Editing a nanobody against HypA

The target was the hydrogenase maturation factor HypA from Lawsonia intracellularis: MHEMSLVTGILSIIQEEMSKNGVNKLQRVKVCYGELTNIVPDSLQFAFKIFTEGTSLEGAILEIEKIPLMLRCSNCLSLFTPEDKQKIFFITCPSCKKEVAYNVETGREFYIQHLEVE

The starting nanobody, numbered sequentially along its chain, was: EVQLLESGGGEVQPGGSLRLSCAASGFTLSTYEMSWYRQAPGKQREWVSYIRPSGSTEYAESVKGRFTISRDNAKNTLYLQMSSLRAEDTAVYYCAKSLGIFFGAPSPEEADVWGQGTLVTVKP

A model of the two together, with the target as the first chain:
Amino acid sequence: MHEMSLVTGILSIIQEEMSKNGVNKLQRVKVCYGELTNIVPDSLQFAFKIFTEGTSLEGAILEIEKIPLMLRCSNCLSLFTPEDKQKIFFITCPSCKKEVAYNVETGREFYIQHLEVE
Amino acid sequence: EVQLLESGGGEVQPGGSLRLSCAASGFTLSTYEMSWYRQAPGKQREWVSYIRPSGSTEYAESVKGRFTISRDNAKNTLYLQMSSLRAEDTAVYYCAKSLGIFFGAPSPEEADVWGQGTLVTVKP
């Protein structure tokens, strides 16, 4: 399970950070994910609930924020959002009007932005 | 405003040592993952080391055992102690504040704030 594996990784990091800081309670964790990761937020929430239930982390709040897909034109370096996110291989830059290569500036991320502990 | 200011670079002989400093302002350094990166002439910027809020550290394989990352929370300052320096360590060294704790190999796109860089030259 993609989301189950992600939650396992999140909890591993949280437990390491809590252990080294000598704290026992997780209040809140905020996670940011990029549109291109294909993460389903509700599945991530469900997996988090399942893996924390019956543990010292039970009751902790998982906040999830989506990071939009942003592309950078290789020709003119302008930053833009594609109109059709499923057709990013053949995109004309809205600025310079050329059909050129681009770089994914944002949209592939997955990270823990913030932890609130007690 | 958030700022990072590196210092401590210079010229050194092979086998020598240097300590880099990075003074942070506008945020509490110890609450974020902080990193050192370096960029050699004609090369891509590469990750050197990080320290996490917990104090957990990691190093690129090329510097393990020779470099030590640390911080002084009272001074809001990040350090990189470099020992047994080699010619291939010649680079501009950058301090960076991470967006958060990422999974996988560290990379420059994880940072949202960079310092100006400090040049380290190891004489051949």
């Amino acid at each position: 399970m993609h989301e189950m594996s992600l939650v396992t990784g999140i909890l591993s990091i949280i437990q390491e950070e809590m252990s080294k800081n000598g704290v026992n309670k997780l209040q809140r964790v905020k996670v940011c994910y990029g549109e291109l990761t294909n993460i389903v937020p509700d599945s991530l929430q469900f997996a988090f609930k399942i893996f924390t239930e019956g543990t010292s982390l039970e009751g902790a709040i998982l906040e999830i924020e989506k990071i939009p897909l942003m592309l950078r034109c290789s020709n003119c370096l302008s930053l833009f959002t594609p109109e059709d996110k499923q057709k990013i291989f053949f995109i004309t830059c809205p600025s310079c009007k050329k059909e050129v290569a681009y770089n994914v500036e944002t949209g592939r991320e997955f990270y823990i932005q913030h932890l609130e502990v007690e | 405003e958030v700022q990072l200011l590196e210092s401590g670079g210079g010229e050194v002989q092979p086998g020598g040592s240097l300590r880099l400093s990075c003074a942070a302002s506008g945020f509490t350094l110890s609450t974020y993952e902080m990193s050192w990166y370096r960029q050699a002439p004609g090369k891509q910027r590469e990750w050197v080391s990080y320290i996490r809020p917990s104090g957990s550290t990691e190093y690129a394989e090329s510097v393990k055992g020779r470099f030590t990352i640390s911080r002084d929370n009272a001074k809001n300052t990040l350090y990189l102690q470099m020992s047994s320096l080699r010619a291939e360590d010649t680079a501009v060294y950058y301090c960076a504040k991470s967006l958060g704790i990422f999974f996988g190999a560290p990379s420059p796109e994880e940072a949202d704030v960079w310092g100006q860089g400090t040049l380290v030259t190891v004489k051949p």

Every structure and binding outcome here came from computation, and none was measured.

The first mutant, Ser54Gln/Phe102Leu, changed the binder's CDR2 and CDR3 loops and was predicted to impair binding severely. In the starting design, Ser54 hydrogen-bonded to target Glu17 and lay against target Lys20, while Phe102 rested on target Tyr111. The mutant could not be placed reliably, so neither edit could be singled out, and the starting sequence remained the working design.

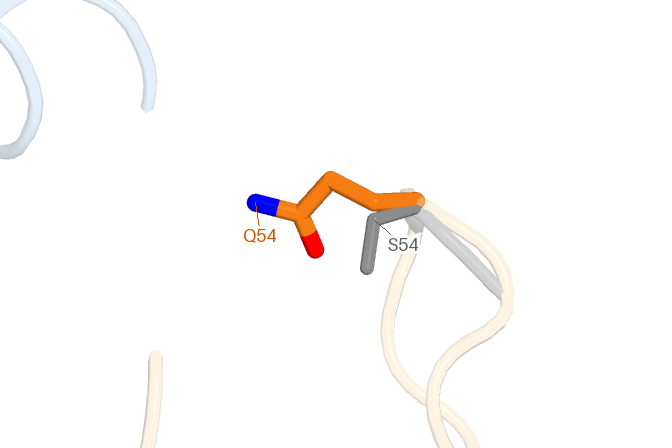
Ser54Gln is shown with the old binder laid onto the new pose, the old side chain gray and the new one orange, with no target residue (otherwise blue) near enough to draw. In every panel, a dashed line is a polar contact in that particular model; a bond that most other predictions lack is treated as absent in the text.

Phe102Pro/Phe103Ile, both in CDR3, was predicted to improve binding. Pro102 only grazed the target. Ile103 kept the phenylalanine's contacts with target Ile10, Ile13, Phe110 and Ile112, traded Gly9 for Val31 and Tyr111, and formed a backbone hydrogen bond with Phe110. Binder Glu110 also bonded to that residue's backbone. The branched side chain may have fitted better between the target's helix and strands, and proline may have steadied the loop, but their contributions were not separated. Both entered the working design.

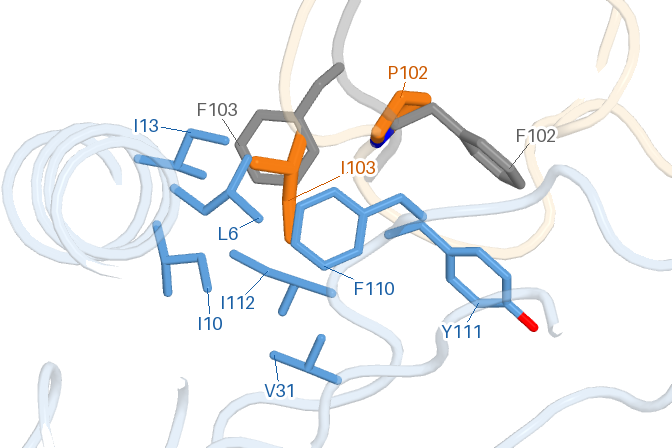
Phe102Pro/Phe103Ile is shown with target Leu6, Ile10, Ile13, Val31, Phe110, Tyr111 and Ile112.

Pro53Arg, in CDR2, was favored by the calculation and carried forward. Pro53 had only brushed target Glu17, and the arginine found no lasting partner. Next door, however, binder Arg52 gained a salt bridge with Glu17, while Ser54 lost part of its hold there. The benefit was probably indirect, perhaps because replacing proline let the loop settle differently.

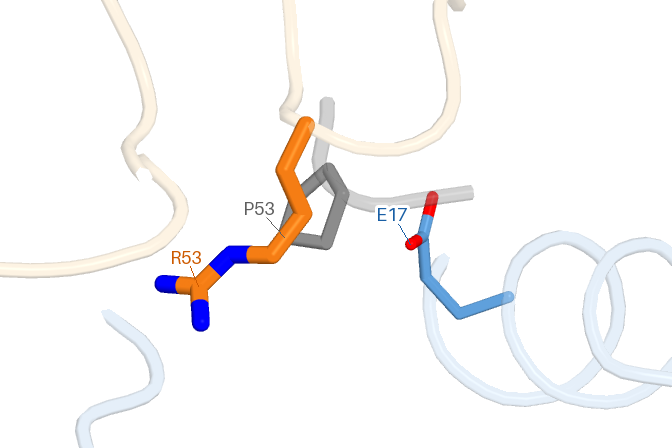
Pro53Arg appears beside target Glu17.

Ser56Arg, in the same loop, was predicted to be neutral. The serine's hydrogen bond to target Glu16 gave way to packing and a salt bridge with that residue. Exposed charge pairs often gain little over their interactions with water, which may explain the result. The edit was left behind.

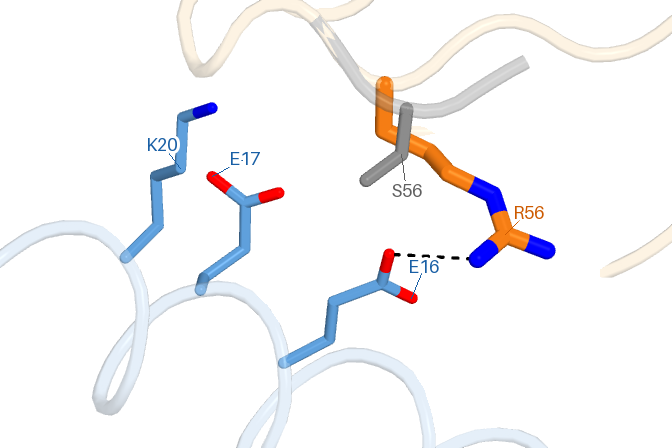
Ser56Arg is shown with target Glu16, Glu17 and Lys20.

Ser107Thr, in CDR3, was neither favored nor disfavored by the calculation. Serine had hydrogen-bonded to the backbone of target Arg108, whereas threonine merely skimmed that target loop. The bond therefore seemed dispensable, although the working design stayed as it was.

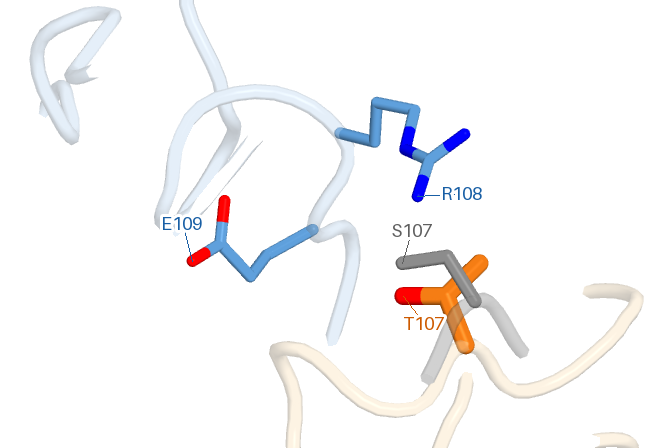
Ser107Thr appears with target Arg108 and Glu109.

Thr57Ile/Ser107Ile was predicted to boost binding. Position 57, in CDR2, had no persistent target contact before or after. Ile107 exchanged the serine's hydrogen bond for packing against target Arg108, whose long side chain offers a partly nonpolar surface, and binder Ile101 regained contact with target Ile13. Better packing was a plausible cause, though an indirect effect of Ile57 could not be excluded. Both edits joined the working design.

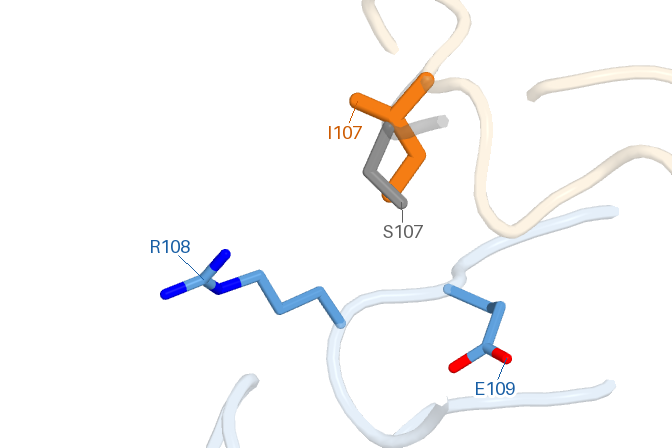
Ser107Ile is shown with target Arg108 and Glu109.

Gly100Trp/Ile107Trp, within CDR3, was strongly disfavored by the calculation and dropped. Gly100 had lightly touched target Tyr111 and Ile112, and Ile107 had leaned on target Arg108. With the tryptophans, no dependable binding arrangement emerged. Their bulk or the loss of glycine's flexibility might have disrupted the loop.

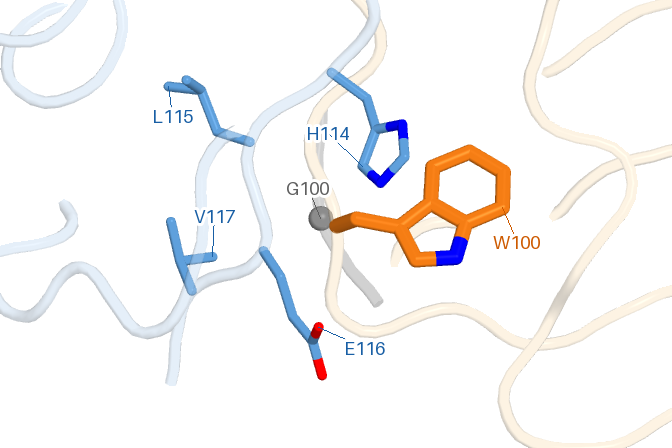
Gly100Trp is shown with target His114, Leu115, Glu116 and Val117, the old binder overlaid on the new pose.

For Ala105Gly, also in CDR3, the prediction was neutral. Neither residue engaged the target steadily, so the methyl group apparently mattered little to the interface. The working design kept alanine.

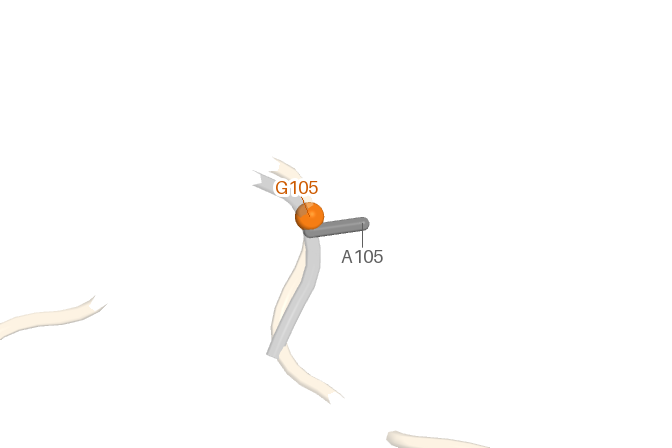
Ala105Gly is shown with no target residue close enough to draw.

Leu99Gln, near the start of CDR3, left predicted binding about the same and was not adopted. Glutamine lay against target Tyr111 as leucine had, suggesting that this contact did not require a fully nonpolar partner. In CDR2, binder Arg53 took over the salt bridge to target Glu17 from Arg52.

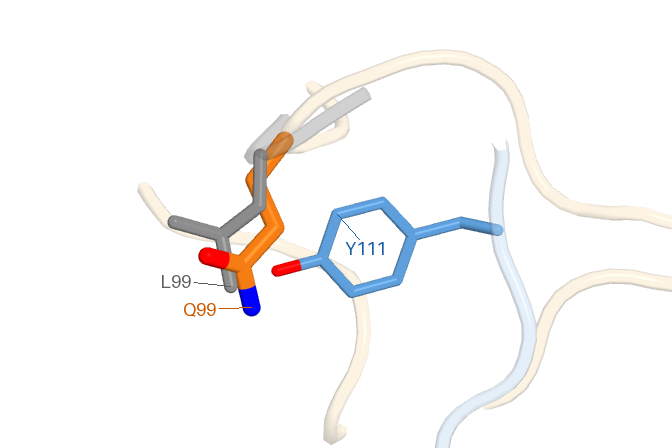
Leu99Gln appears beside target Tyr111.

Ser54Gln/Glu110Leu was predicted to be highly deleterious and was discarded. In CDR2, Gln54 touched target Asn21 instead of hydrogen-bonding to Glu17. In CDR3, Leu110 packed against target Glu109 and Tyr111, but its nonpolar side chain could not reproduce the glutamate's bond to the backbone of target Phe110. Either lost bond could have mattered. Ser54Gln had now appeared in two strongly disfavored mutants, though never alone.

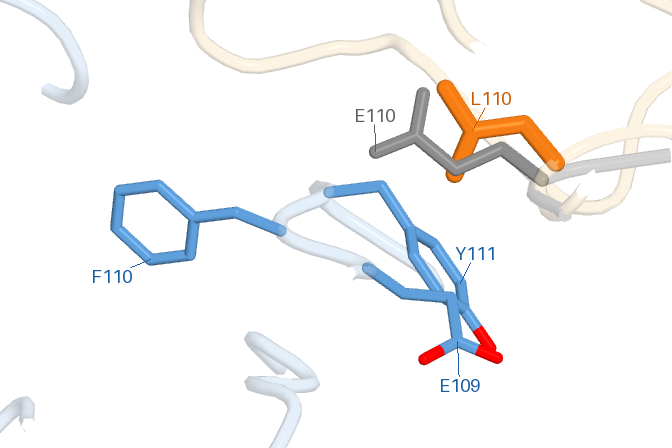
Binder Glu110Leu is shown with target Glu109, Phe110 and Tyr111.

Gly55Trp, in CDR2, was predicted to diminish binding. Like glycine, the large ring made only glancing contact with target Lys20, while neighboring binder Ser56 switched its hydrogen bond from target Glu17 to Glu16. Tryptophan may have strained the turn without adding useful packing, and glycine was retained.

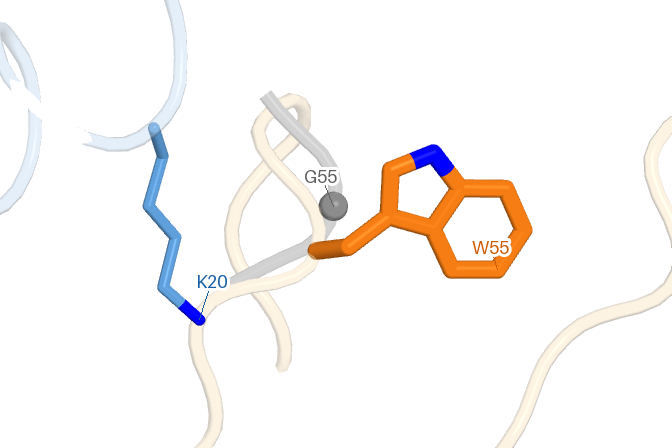
Gly55Trp appears with target Lys20.

The CDR3 pair Leu99Tyr/Ile103Leu was predicted to be neutral. Tyr99 still rested on target Tyr111. Leu103 lost contact with target Ile13 but preserved the other hydrophobic contacts, including Val31, and the backbone bond to Phe110. An aliphatic side chain of the same size thus seemed acceptable there. Neither edit was carried forward.

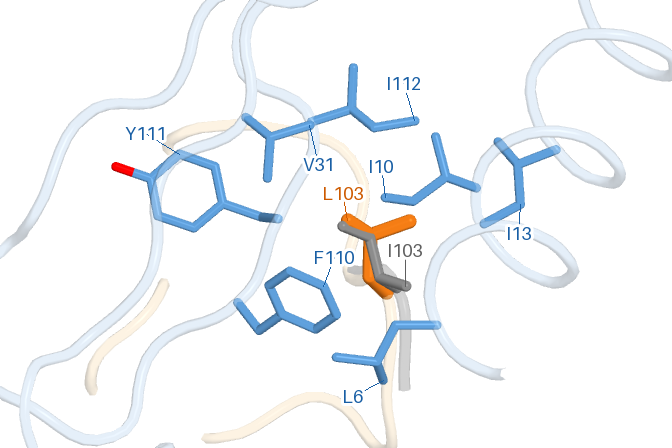
Ile103Leu is shown among target Leu6, Ile10, Ile13, Val31, Phe110, Tyr111 and Ile112.

The calculation slightly disfavored Ser56His/Ile107Gln. His56 bonded to and packed against target Glu16, whereas serine had bonded to Glu17, and Gln107 maintained contact with target Arg108. Elsewhere, binder Arg52 lost its salt bridge to Glu16, and Ile103 lost contact with target Ile13. These shifts might account for the small cost, and the working design was unchanged.

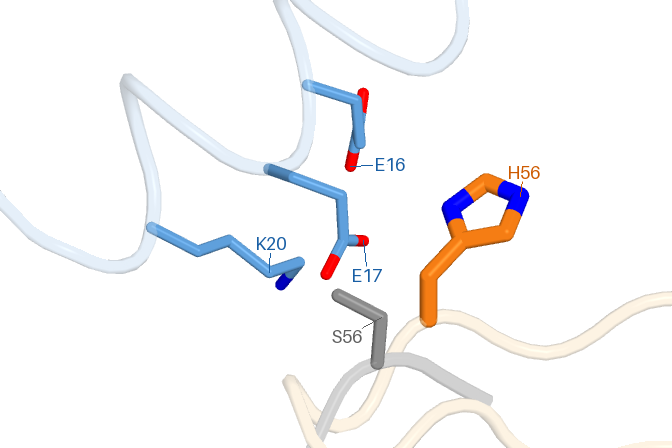
Ser56His appears with target Glu16, Glu17 and Lys20.

Ile101Val/Glu109Tyr, in CDR3, was predicted to diminish binding sharply and was set aside. Ile101 had packed against target Ile13 and Glu17 while pairing its backbone with Ile112. Binder Glu109 had formed a salt bridge with target Arg108. Shortening one side chain and removing the other's charge could both have been costly, but the modelled complex was too uncertain to tell.

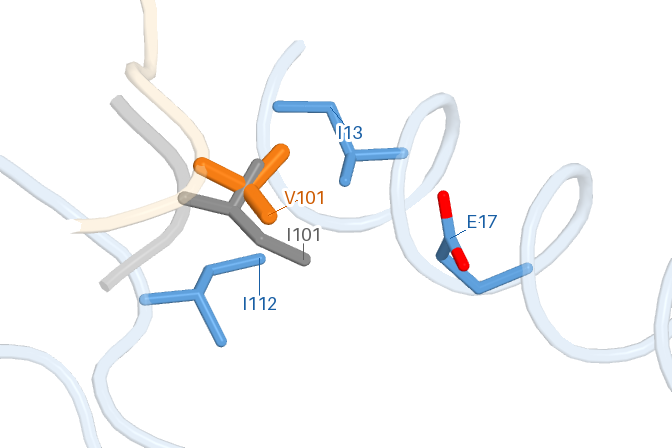
Ile101Val is shown with target Ile13, Glu17 and Ile112.

Arg52Ser/Glu109Ser removed a charge from each of CDR2 and CDR3 and came out neutral in the prediction. The salt bridges from binder Arg52 to target Glu16 and Glu17 disappeared, as did the one from binder Glu109 to target Arg108. Instead, Ser52 hydrogen-bonded to target Glu17, and Ser109 to target Glu109. Small polar residues apparently could compensate for those charge pairs, but the edits were not kept.

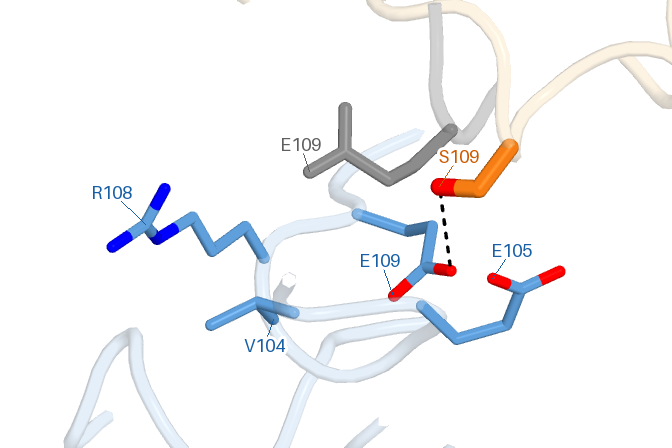
Binder Glu109Ser appears with target Val104, Glu105, Arg108 and Glu109.

Pro102Tyr/Ile103Val was predicted to impair binding greatly. Tyr102, like proline, hardly engaged the target. Val103 kept the backbone bond to target Phe110 and picked up Gly9, but no longer reached Ile10, Val31 or Tyr111. Valine may have underfilled this hydrophobic site, although losing proline could also have altered CDR3. The working design kept Pro102 and Ile103.

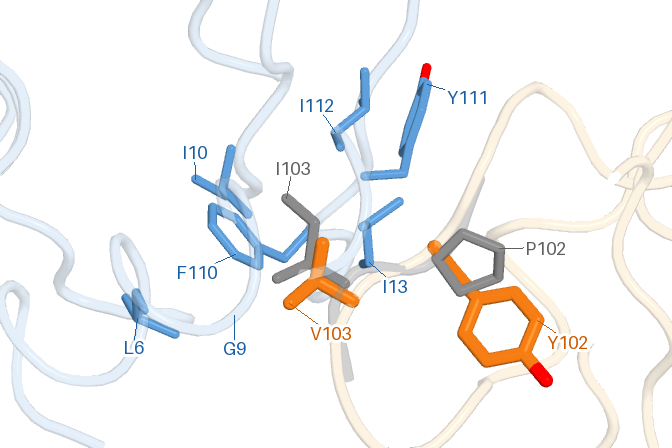
Pro102Tyr/Ile103Val is shown with target Leu6, Gly9, Ile10, Ile13, Phe110, Tyr111 and Ile112.

Ser56Glu/Ile103Ser was heavily disfavored by the calculation and was not retained. Ser56 had bonded to target Glu17, and Ile103 had occupied the hydrophobic site. The mutant had no trustworthy placement, so any explanation rested on chemistry: glutamate brought negative charge toward target Glu16 and Glu17, while serine offered little to a nonpolar surface.

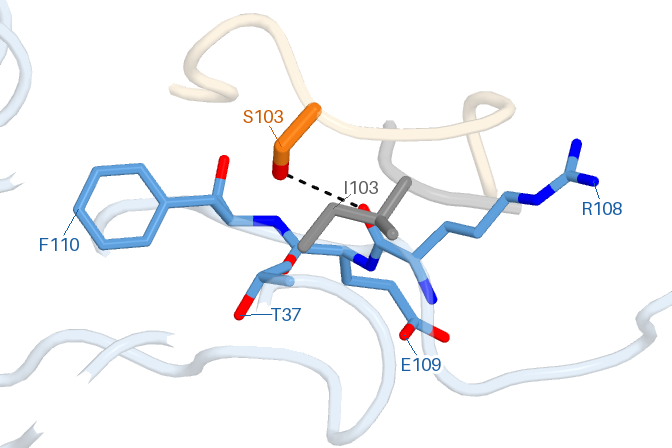
Ile103Ser appears with target Thr37, Arg108, Glu109 and Phe110, the old binder superimposed on the new pose.

Pro102Phe/Glu110Trp, in CDR3, was predicted to be strongly deleterious, and the working design stood. Pro102 had made only light contact, while binder Glu110 had touched target Glu109 and bonded to the backbone of Phe110. The new contacts could not be assigned with confidence. Loss of that bond, added bulk or loss of proline's constraint could each have contributed.

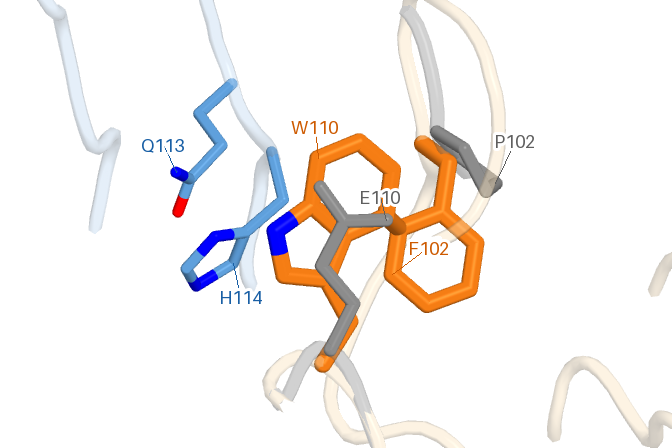
Pro102Phe/Glu110Trp is shown with target Gln113 and His114, the old binder laid onto the new pose.

The best design overall carried Pro53Arg/Thr57Ile/Phe102Pro/Phe103Ile/Ser107Ile. It had a confidently modelled interface and was predicted to bind far better than the starting nanobody.

Its sequence was: EVQLLESGGGEVQPGGSLRLSCAASGFTLSTYEMSWYRQAPGKQREWVSYIRRSGSIEYAESVKGRFTISRDNAKNTLYLQMSSLRAEDTAVYYCAKSLGIPIGAPIPEEADVWGQGTLVTVKP

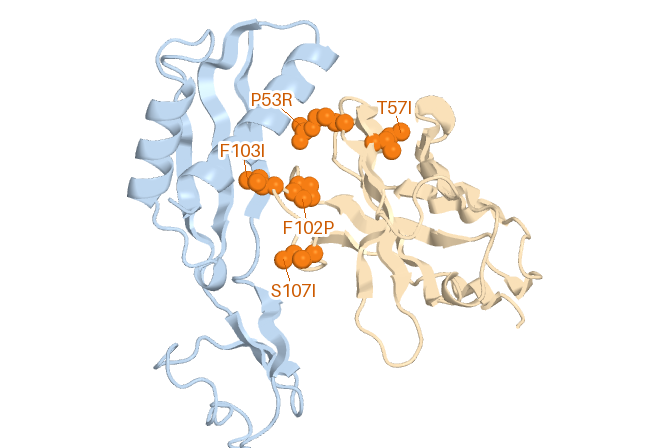
The whole final complex is shown with the target pale blue, the binder pale orange and the side chains that differ from the start as orange spheres.

So what did this target want from a binder? The predictions favored a CDR3 that combined hydrophobic packing with backbone pairing along the target strand from Phe110 to Ile112. Binder Ile101 and Ile103 supplied both. Position 103 did best with isoleucine or leucine, which reached target Val31, alongside proline at 102. Around that core, the favored design placed binder Ile107 against target Arg108 and used binder Glu110 to bond to the target backbone. Position 99 accepted leucine, glutamine or tyrosine against target Tyr111.

In CDR2, the predictions favored hydrogen-bond donors or positive charges facing target Glu16 and Glu17, with serine at 54, serine or arginine at 56, and glycine at 55 between them. Arginine was preferred to proline at 53 despite lacking a steady contact, while the salt bridges from binder positions 52 and 109 could be exchanged together for serine hydrogen bonds.

The calculations argued against tryptophan at 55, and against mutants that shrank 101 or 103 to valine, made 103 polar, put glutamine at 54 or an acid at 56, replaced Glu110 with a hydrophobic residue, or added tryptophans to CDR3. Apart from tryptophan at 55, those warnings came from paired edits, so they applied most firmly to the combinations tried.